The target is thymidylate kinase from Streptomyces: MTTPPIVAFIGLDGAGKSTQIEMLKAAYEARGLSVFVHPNPSLQGLSARLDEVAVEHGYDDRFAMLGPDTHKIMTAAVKWMAMSSLGTAPEGTDLIIADRYAYCQIAAADALGASNRWLIEGLFRGLPEPTLTLFMDLDPALSVARVKARDPQEWIDHGFLTRMRAAYAALPQASAWTWIDADATFEEVHRRVLAAVEAKLGEAR

The starting design is a 69-residue minibinder with three helices: MSRRRRLDEAFELFKRRLRRRLRRYPSPRFPPLADIFFEALEAEYERAADTIGLEAMYAANDALRDPDE

A model of the two together, with the target as the first chain:
Amino acid sequence: MTTPPIVAFIGLDGAGKSTQIEMLKAAYEARGLSVFVHPNPSLQGLSARLDEVAVEHGYDDRFAMLGPDTHKIMTAAVKWMAMSSLGTAPEGTDLIIADRYAYCQIAAADALGASNRWLIEGLFRGLPEPTLTLFMDLDPALSVARVKARDPQEWIDHGFLTRMRAAYAALPQASAWTWIDADATFEEVHRRVLAAVEAKLGEAR
Amino acid sequence: MSRRRRLDEAFELFKRRLRRRLRRYPSPRFPPLADIFFEALEAEYERAADTIGLEAMYAANDALRDPDE
């Protein structure tokens, strides 16, 4: 039994990935096709507990206590575990959608200034390669505005998102991704996403 | 050996290699942080264990191997 095609959505926080995933899933389901959205569990619980310990010991936060290398190993290992089942889906699944992929963790290592990117890359090497990777491209200023509108206490800022976009663009794989201009209405962006998916996979039947 | 038993063994190795990597950045405050981290990692493992790719776990373990092993 072959693995269904995998469409991965990557890009900055606030670029509309969740909305576009929902719209692509709905478009497939309207045609009677089954879609499995691969889980992307939050690190919020782990992050909150690490921050509690950091503050208890006189650090501003988990980043200050752990440094970028240790923090990245911890977060990437948990995310790897979540991604390690990529390609496994309920029987009868016609499309797998991945909400993020290994590129996010590799880019974050660079954006946080970690020196252990090679280890992070190695950790993810065994994952199946997506059939199509969609990079949801949005100006970092717009991304941060959307993130802060949802959660004003969000630690993510313009500087981090600028470094994240640069880190993504510098990956050798970036030239193989489909870059979607996400600075448009959600319906126009969906039209671009659907066109890219159909060009790669054929029309949904 | 069953798939799950092989996976559990690979996961124990995965945890051991992570712990070794994490010791390269020692801190006197590290033990409670390590416990918090491994608790979160084990919870994620249990959630995903029936669907984890065994080849992916073997590849991850290979990447974590310390040259001194």

The site is mostly helical and largely nonpolar. It centres on target M74, A77, V78, W80 and M81, flanked by R49, L50 and V53 and by L119 and L123. All structures and binding effects described here are computed predictions, not measurements. Each trial is compared with the best design so far, called the reference, which begins as the starting design.

Problem: Were the binder to carry E44F, how would it fare against the target?

Solution: Likely worse than the reference. On helix 2, phenylalanine meets target P41, M81 and A82, just as glutamate does, while binder F37 loses target A77 and binder M57 loses target M81. The ring finds no new partner and may unsettle nearby packing.

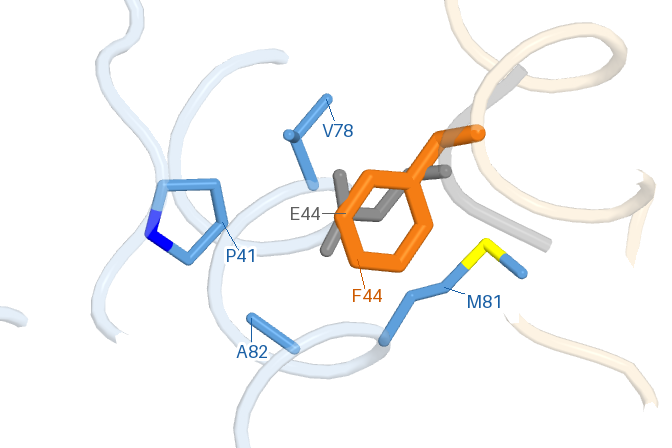
E44F, with the old side chain gray, the new one orange, and target P41, V78, M81 and A82 blue. These views use one predicted model apiece and draw its polar contacts as dashes; a bond that most other predictions lack is treated as absent in the text.

Problem: Does A48I hurt binding?

Solution: Yes, the predicted loss is large. This helix 2 alanine only grazes target M81. Isoleucine packs against it, but binder F14, F37 and I52 lose target M81, V78 and S84, respectively. The added bulk may wedge the surfaces apart.

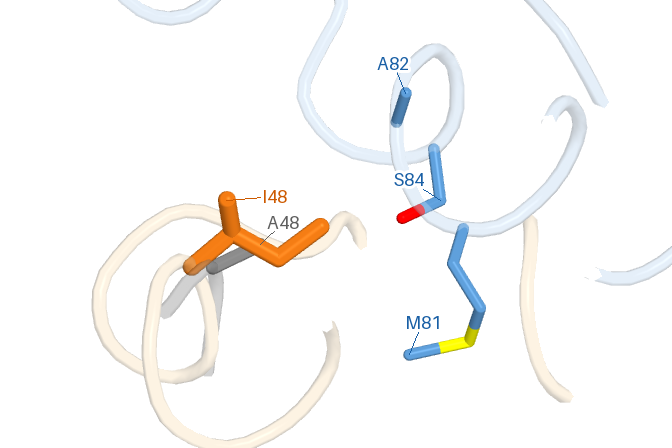
A48I beside target M81, A82 and S84.

Problem: Does G53Y make this a weaker binder?

Solution: Yes, it is predicted to be weaker. The loop glycine makes a backbone-to-backbone hydrogen bond with target S84. Tyrosine trades this for contacts with target S85, L86 and P128 and a hydrogen bond to the L86 backbone. Binder A40 and L41 also lose target L46 and V78, respectively. Glycine may permit a loop shape that seats the binder better.

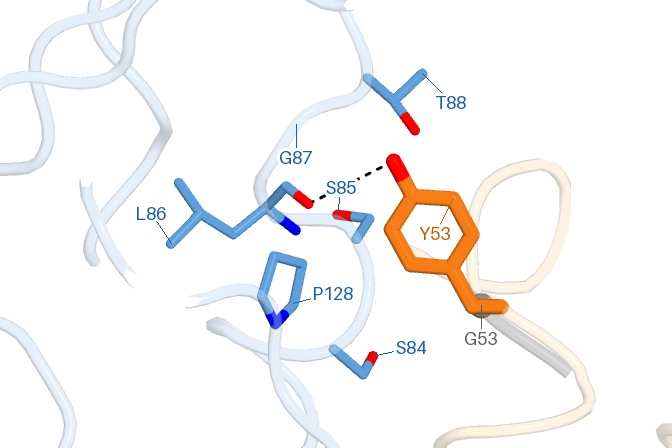
G53Y among target S84, S85, L86 and P128.

Problem: True or false: relative to the reference, E44Y would favor binding.

Solution: False; it is expected to disfavor binding strongly. Glutamate lies against target P41, M81 and A82, but the tyrosine variant cannot be placed reliably. Together with E44F, this suggests that aromatic rings fit poorly here.

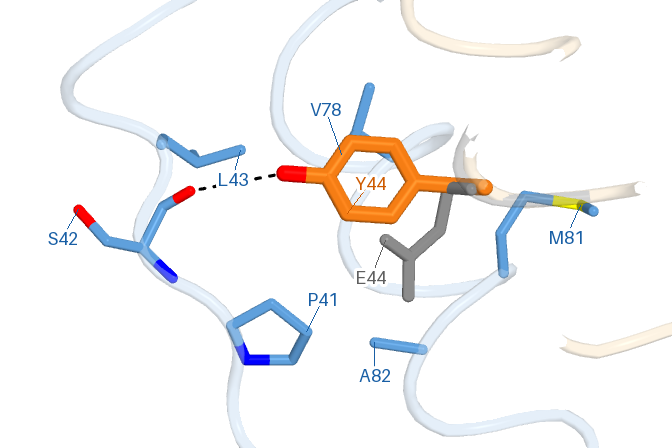
E44Y with target P41, V78, M81 and A82.

Problem: Suppose we swap in L18V+L41Q. Would that be an upgrade?

Solution: No, a predicted downgrade. On helix 1, L18 rests on target A77, whereas the shorter valine only brushes it and I73. On helix 2, Q41 keeps target A77 and hydrogen-bonds to its backbone, but gives up V78 and M81. Binder F14 gains target A77, and binder I52 gains target M81. Thinner nonpolar packing at the mutated positions may outweigh these gains, though neither mutation is tested alone.

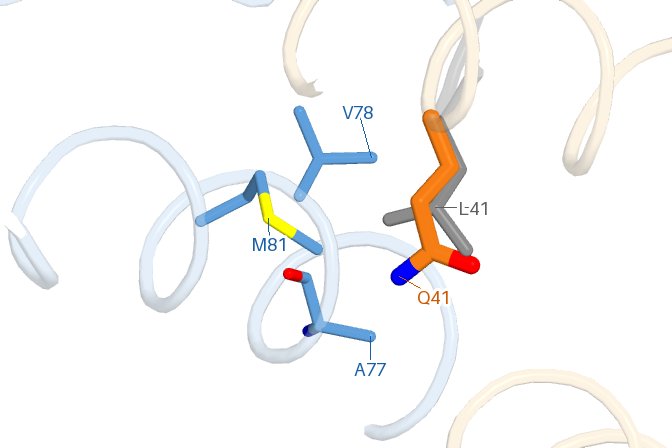
L41Q facing target A77, V78 and M81.

Problem: How would a binder carrying F11S+F37R fare?

Solution: Likely far worse than the reference. F11 on helix 1 covers target M81, and F37 on helix 2 covers target M74, A77 and V78. The variant has no trustworthy placement, so its contacts are unknown. A small polar group and a charge plausibly suit this greasy surface poorly, but the blame cannot be divided.

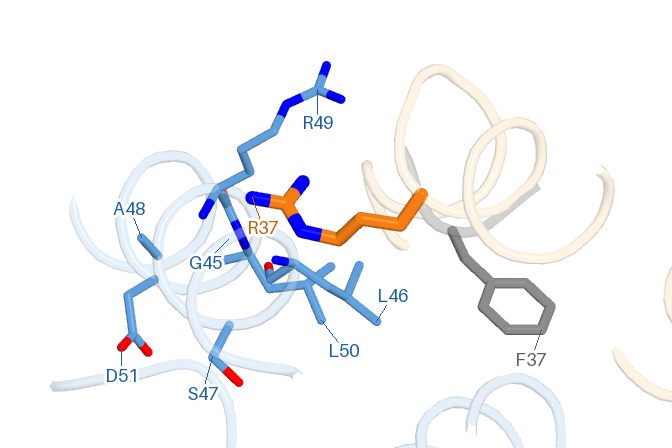
F37R, with the variant laid onto the reference pose, near target L46, R49 and L50.

Problem: Does L33Q+I36M hurt binding?

Solution: Yes, badly, according to the prediction. On helix 2, L33 touches target V53 and M65, and I36 touches target R49, L50 and V53. How the variant sits is uncertain. A polar glutamine among nonpolar partners could be costly, although this pair does not isolate it.

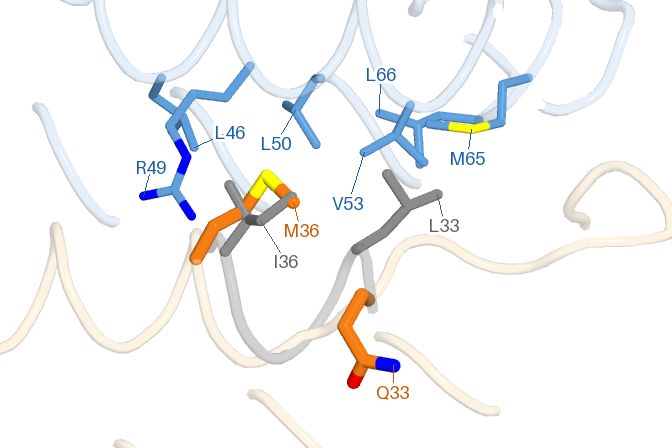
L33Q+I36M with target R49, L50, V53 and M65.

Problem: Does Y25W make this a weaker binder?

Solution: No, it is predicted to be much stronger, and Y25W enters the reference. On helix 1, tyrosine lies against the charged target D69, whereas tryptophan lies against target L66. A broad indole ring on a leucine probably buries more nonpolar surface.

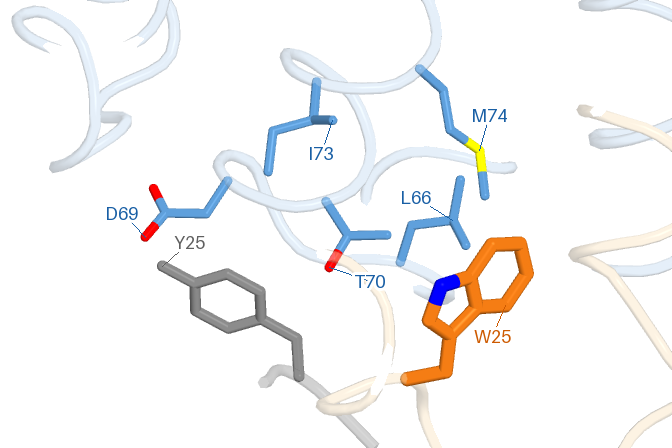
Y25W near target L66, D69 and T70.

Problem: True or false: I36V would favor binding.

Solution: False; in this reference it is computed to disfavor binding sharply. Valine is one carbon smaller, yet keeps isoleucine's partners, target R49 and L50. Target I73 passes from binder L22 to L18, and binder L33 gains target L66. These shifts do not explain so large a drop.

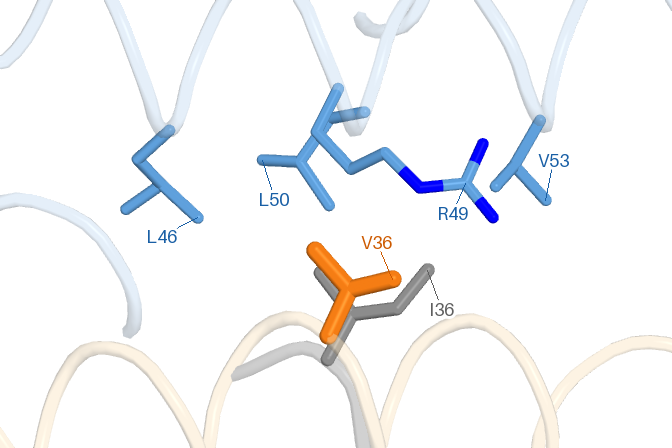
I36V beside target L46, R49, L50 and V53.

Problem: Suppose we swap in F11W+R21L. Would that be an upgrade?

Solution: No, a large predicted downgrade. Both helix 1 positions keep their partners, target M81 and L119, respectively. However, binder F14 and M57 lose target M81, and binder E44 loses target A82. The larger ring may crowd its neighbours, or the lost charge may matter; the pair leaves this open.

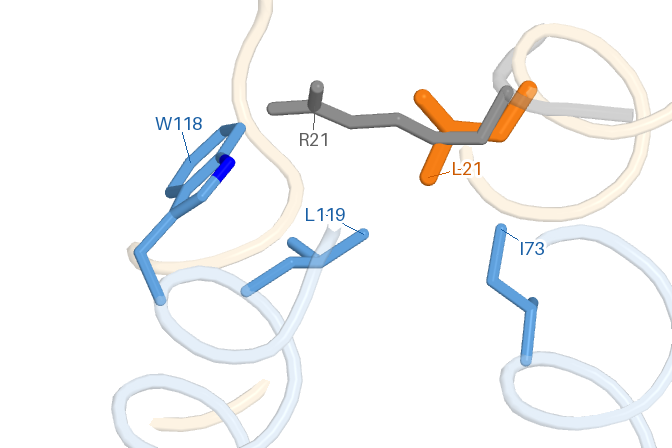
R21L with target I73, W118 and L119.

Problem: Were the binder to carry L7A, how would it fare?

Solution: Likely better than the reference, so L7A is kept alongside Y25W. Neither side chain at this helix 1 position steadily touches the target. Elsewhere, binder T51 and I52 gain backbone hydrogen bonds to target S85, and I52 reaches target W80, while binder L22 and E44 lose target I73 and A82, respectively. The effect seems indirect, perhaps letting the loop settle differently.

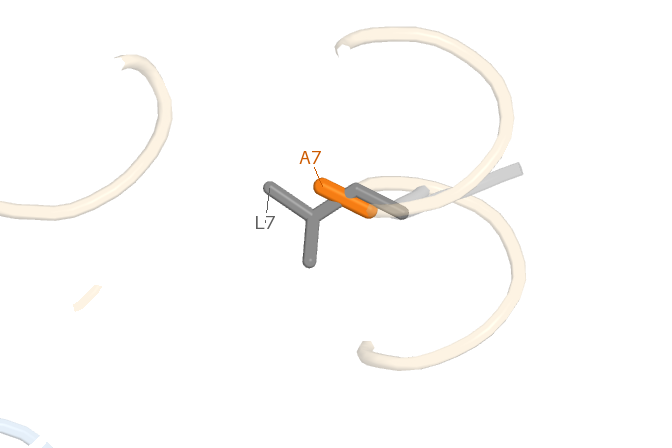
L7A, with no target residue close enough to draw.

Problem: Does P26L+P31R hurt binding?

Solution: No, it is predicted to help, and both mutations join the reference. These positions flank the loop between helices 1 and 2, with no steady target contact before or after. Nearby, binder W25 gains a hydrogen bond to target T70, while target H57 gains a backbone hydrogen bond with binder R29 and packing from binder F30. Proline restricts the backbone, so replacing one or both may let this region approach the target.

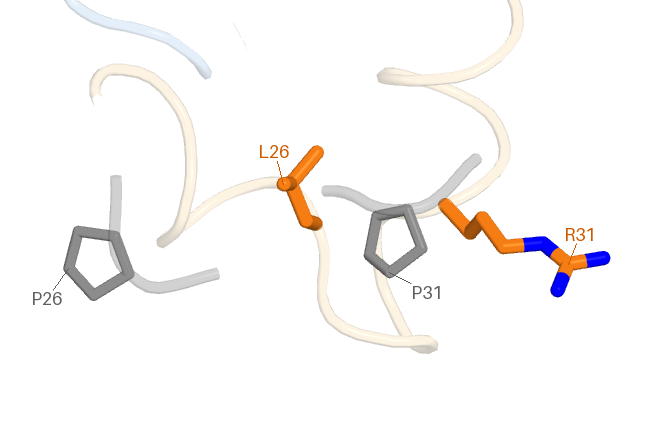
P26L+P31R, with the earlier binder laid onto the new pose and no target residue close enough to draw.

Problem: Does L33W+I52Y make this a weaker binder?

Solution: Yes, it is modelled as far weaker. W33 keeps target M65, L66 and M74 and adds T70, but leaves L50 and V53. In the loop, Y52 rests on target S84 and S85, without isoleucine's W80 contact or backbone hydrogen bond to S85. Binder M57 regains target M81, but binder L22 and F30 lose target M74 and H57, respectively, and binder T51 loses its backbone bond to S85. Either ring, or both, may be too bulky.

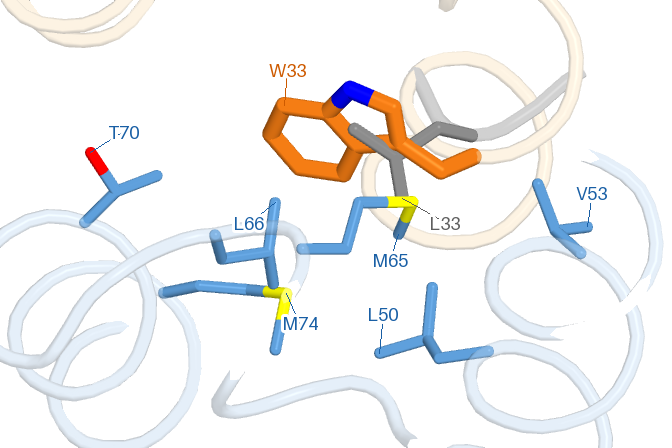
L33W among target L50, V53, M65, L66, T70 and M74.

Problem: True or false: I36M alone would favor binding.

Solution: False; predicted binding is essentially unaffected, and the reference stands. Methionine keeps target R49 and L50, though binder E39 loses its salt bridge to R49. This tolerance points toward L33Q in the earlier pair, but the reference has since changed.

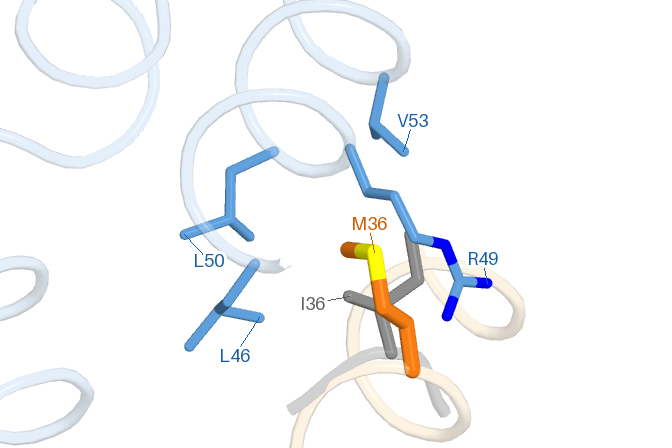
I36M beside target L46, R49, L50 and V53.

Problem: Suppose we swap I36V into the present reference. Would that be an upgrade?

Solution: No, the prediction is more of a wash, and isoleucine stays. Valine again holds target R49 and L50, and binder P32 now touches target V53. The contrast with the earlier I36V trial suggests that a mutation's cost depends on the rest of the binder.

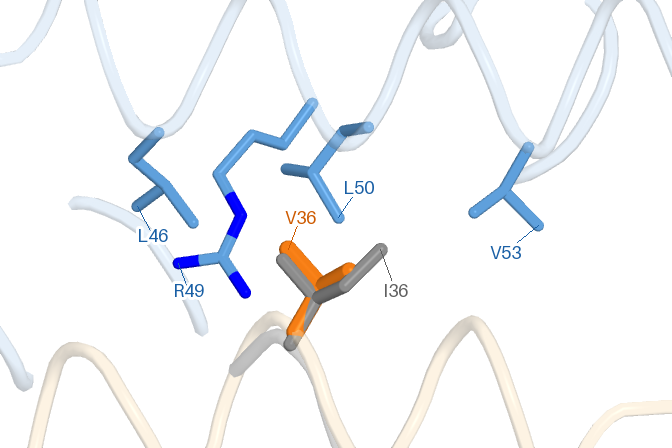
I36V with target L46, R49, L50 and V53.

The best design overall carries L7A+Y25W+P26L+P31R. Its interface is confidently modelled, and it is predicted to bind far better than the start: MSRRRRADEAFELFKRRLRRRLRRWLSPRFRPLADIFFEALEAEYERAADTIGLEAMYAANDALRDPDE

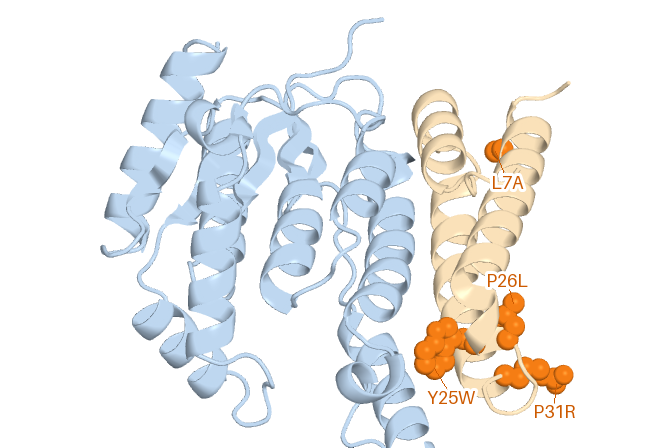
The final complex, with the target pale blue, the binder pale orange and side chains that differ from the start as orange spheres.

What, then, does this target want? The predictions favor close nonpolar cover of target M74, A77, V78, W80 and M81, supplied by aromatic binder F11, F14 and F37 and aliphatic L18 and L41. They favor tryptophan at binder position 25, against target L66 and T70, with leucine at 33. Position 36 accepts isoleucine, methionine or valine in the final background, although valine is costly in an earlier one. Binder T51, I52 and G53 provide backbone hydrogen bonds to target S84 and S85. Away from direct contact, alanine at 7 and the paired replacement of prolines 26 and 31 are preferred.

The predictions disfavor aromatic rings at binder positions 44 and 53 and added bulk at 48. With less certainty, because the mutations come in pairs, they also disfavor polar side chains at 33, 37 and 41, and larger ones at 11, 33 and 52.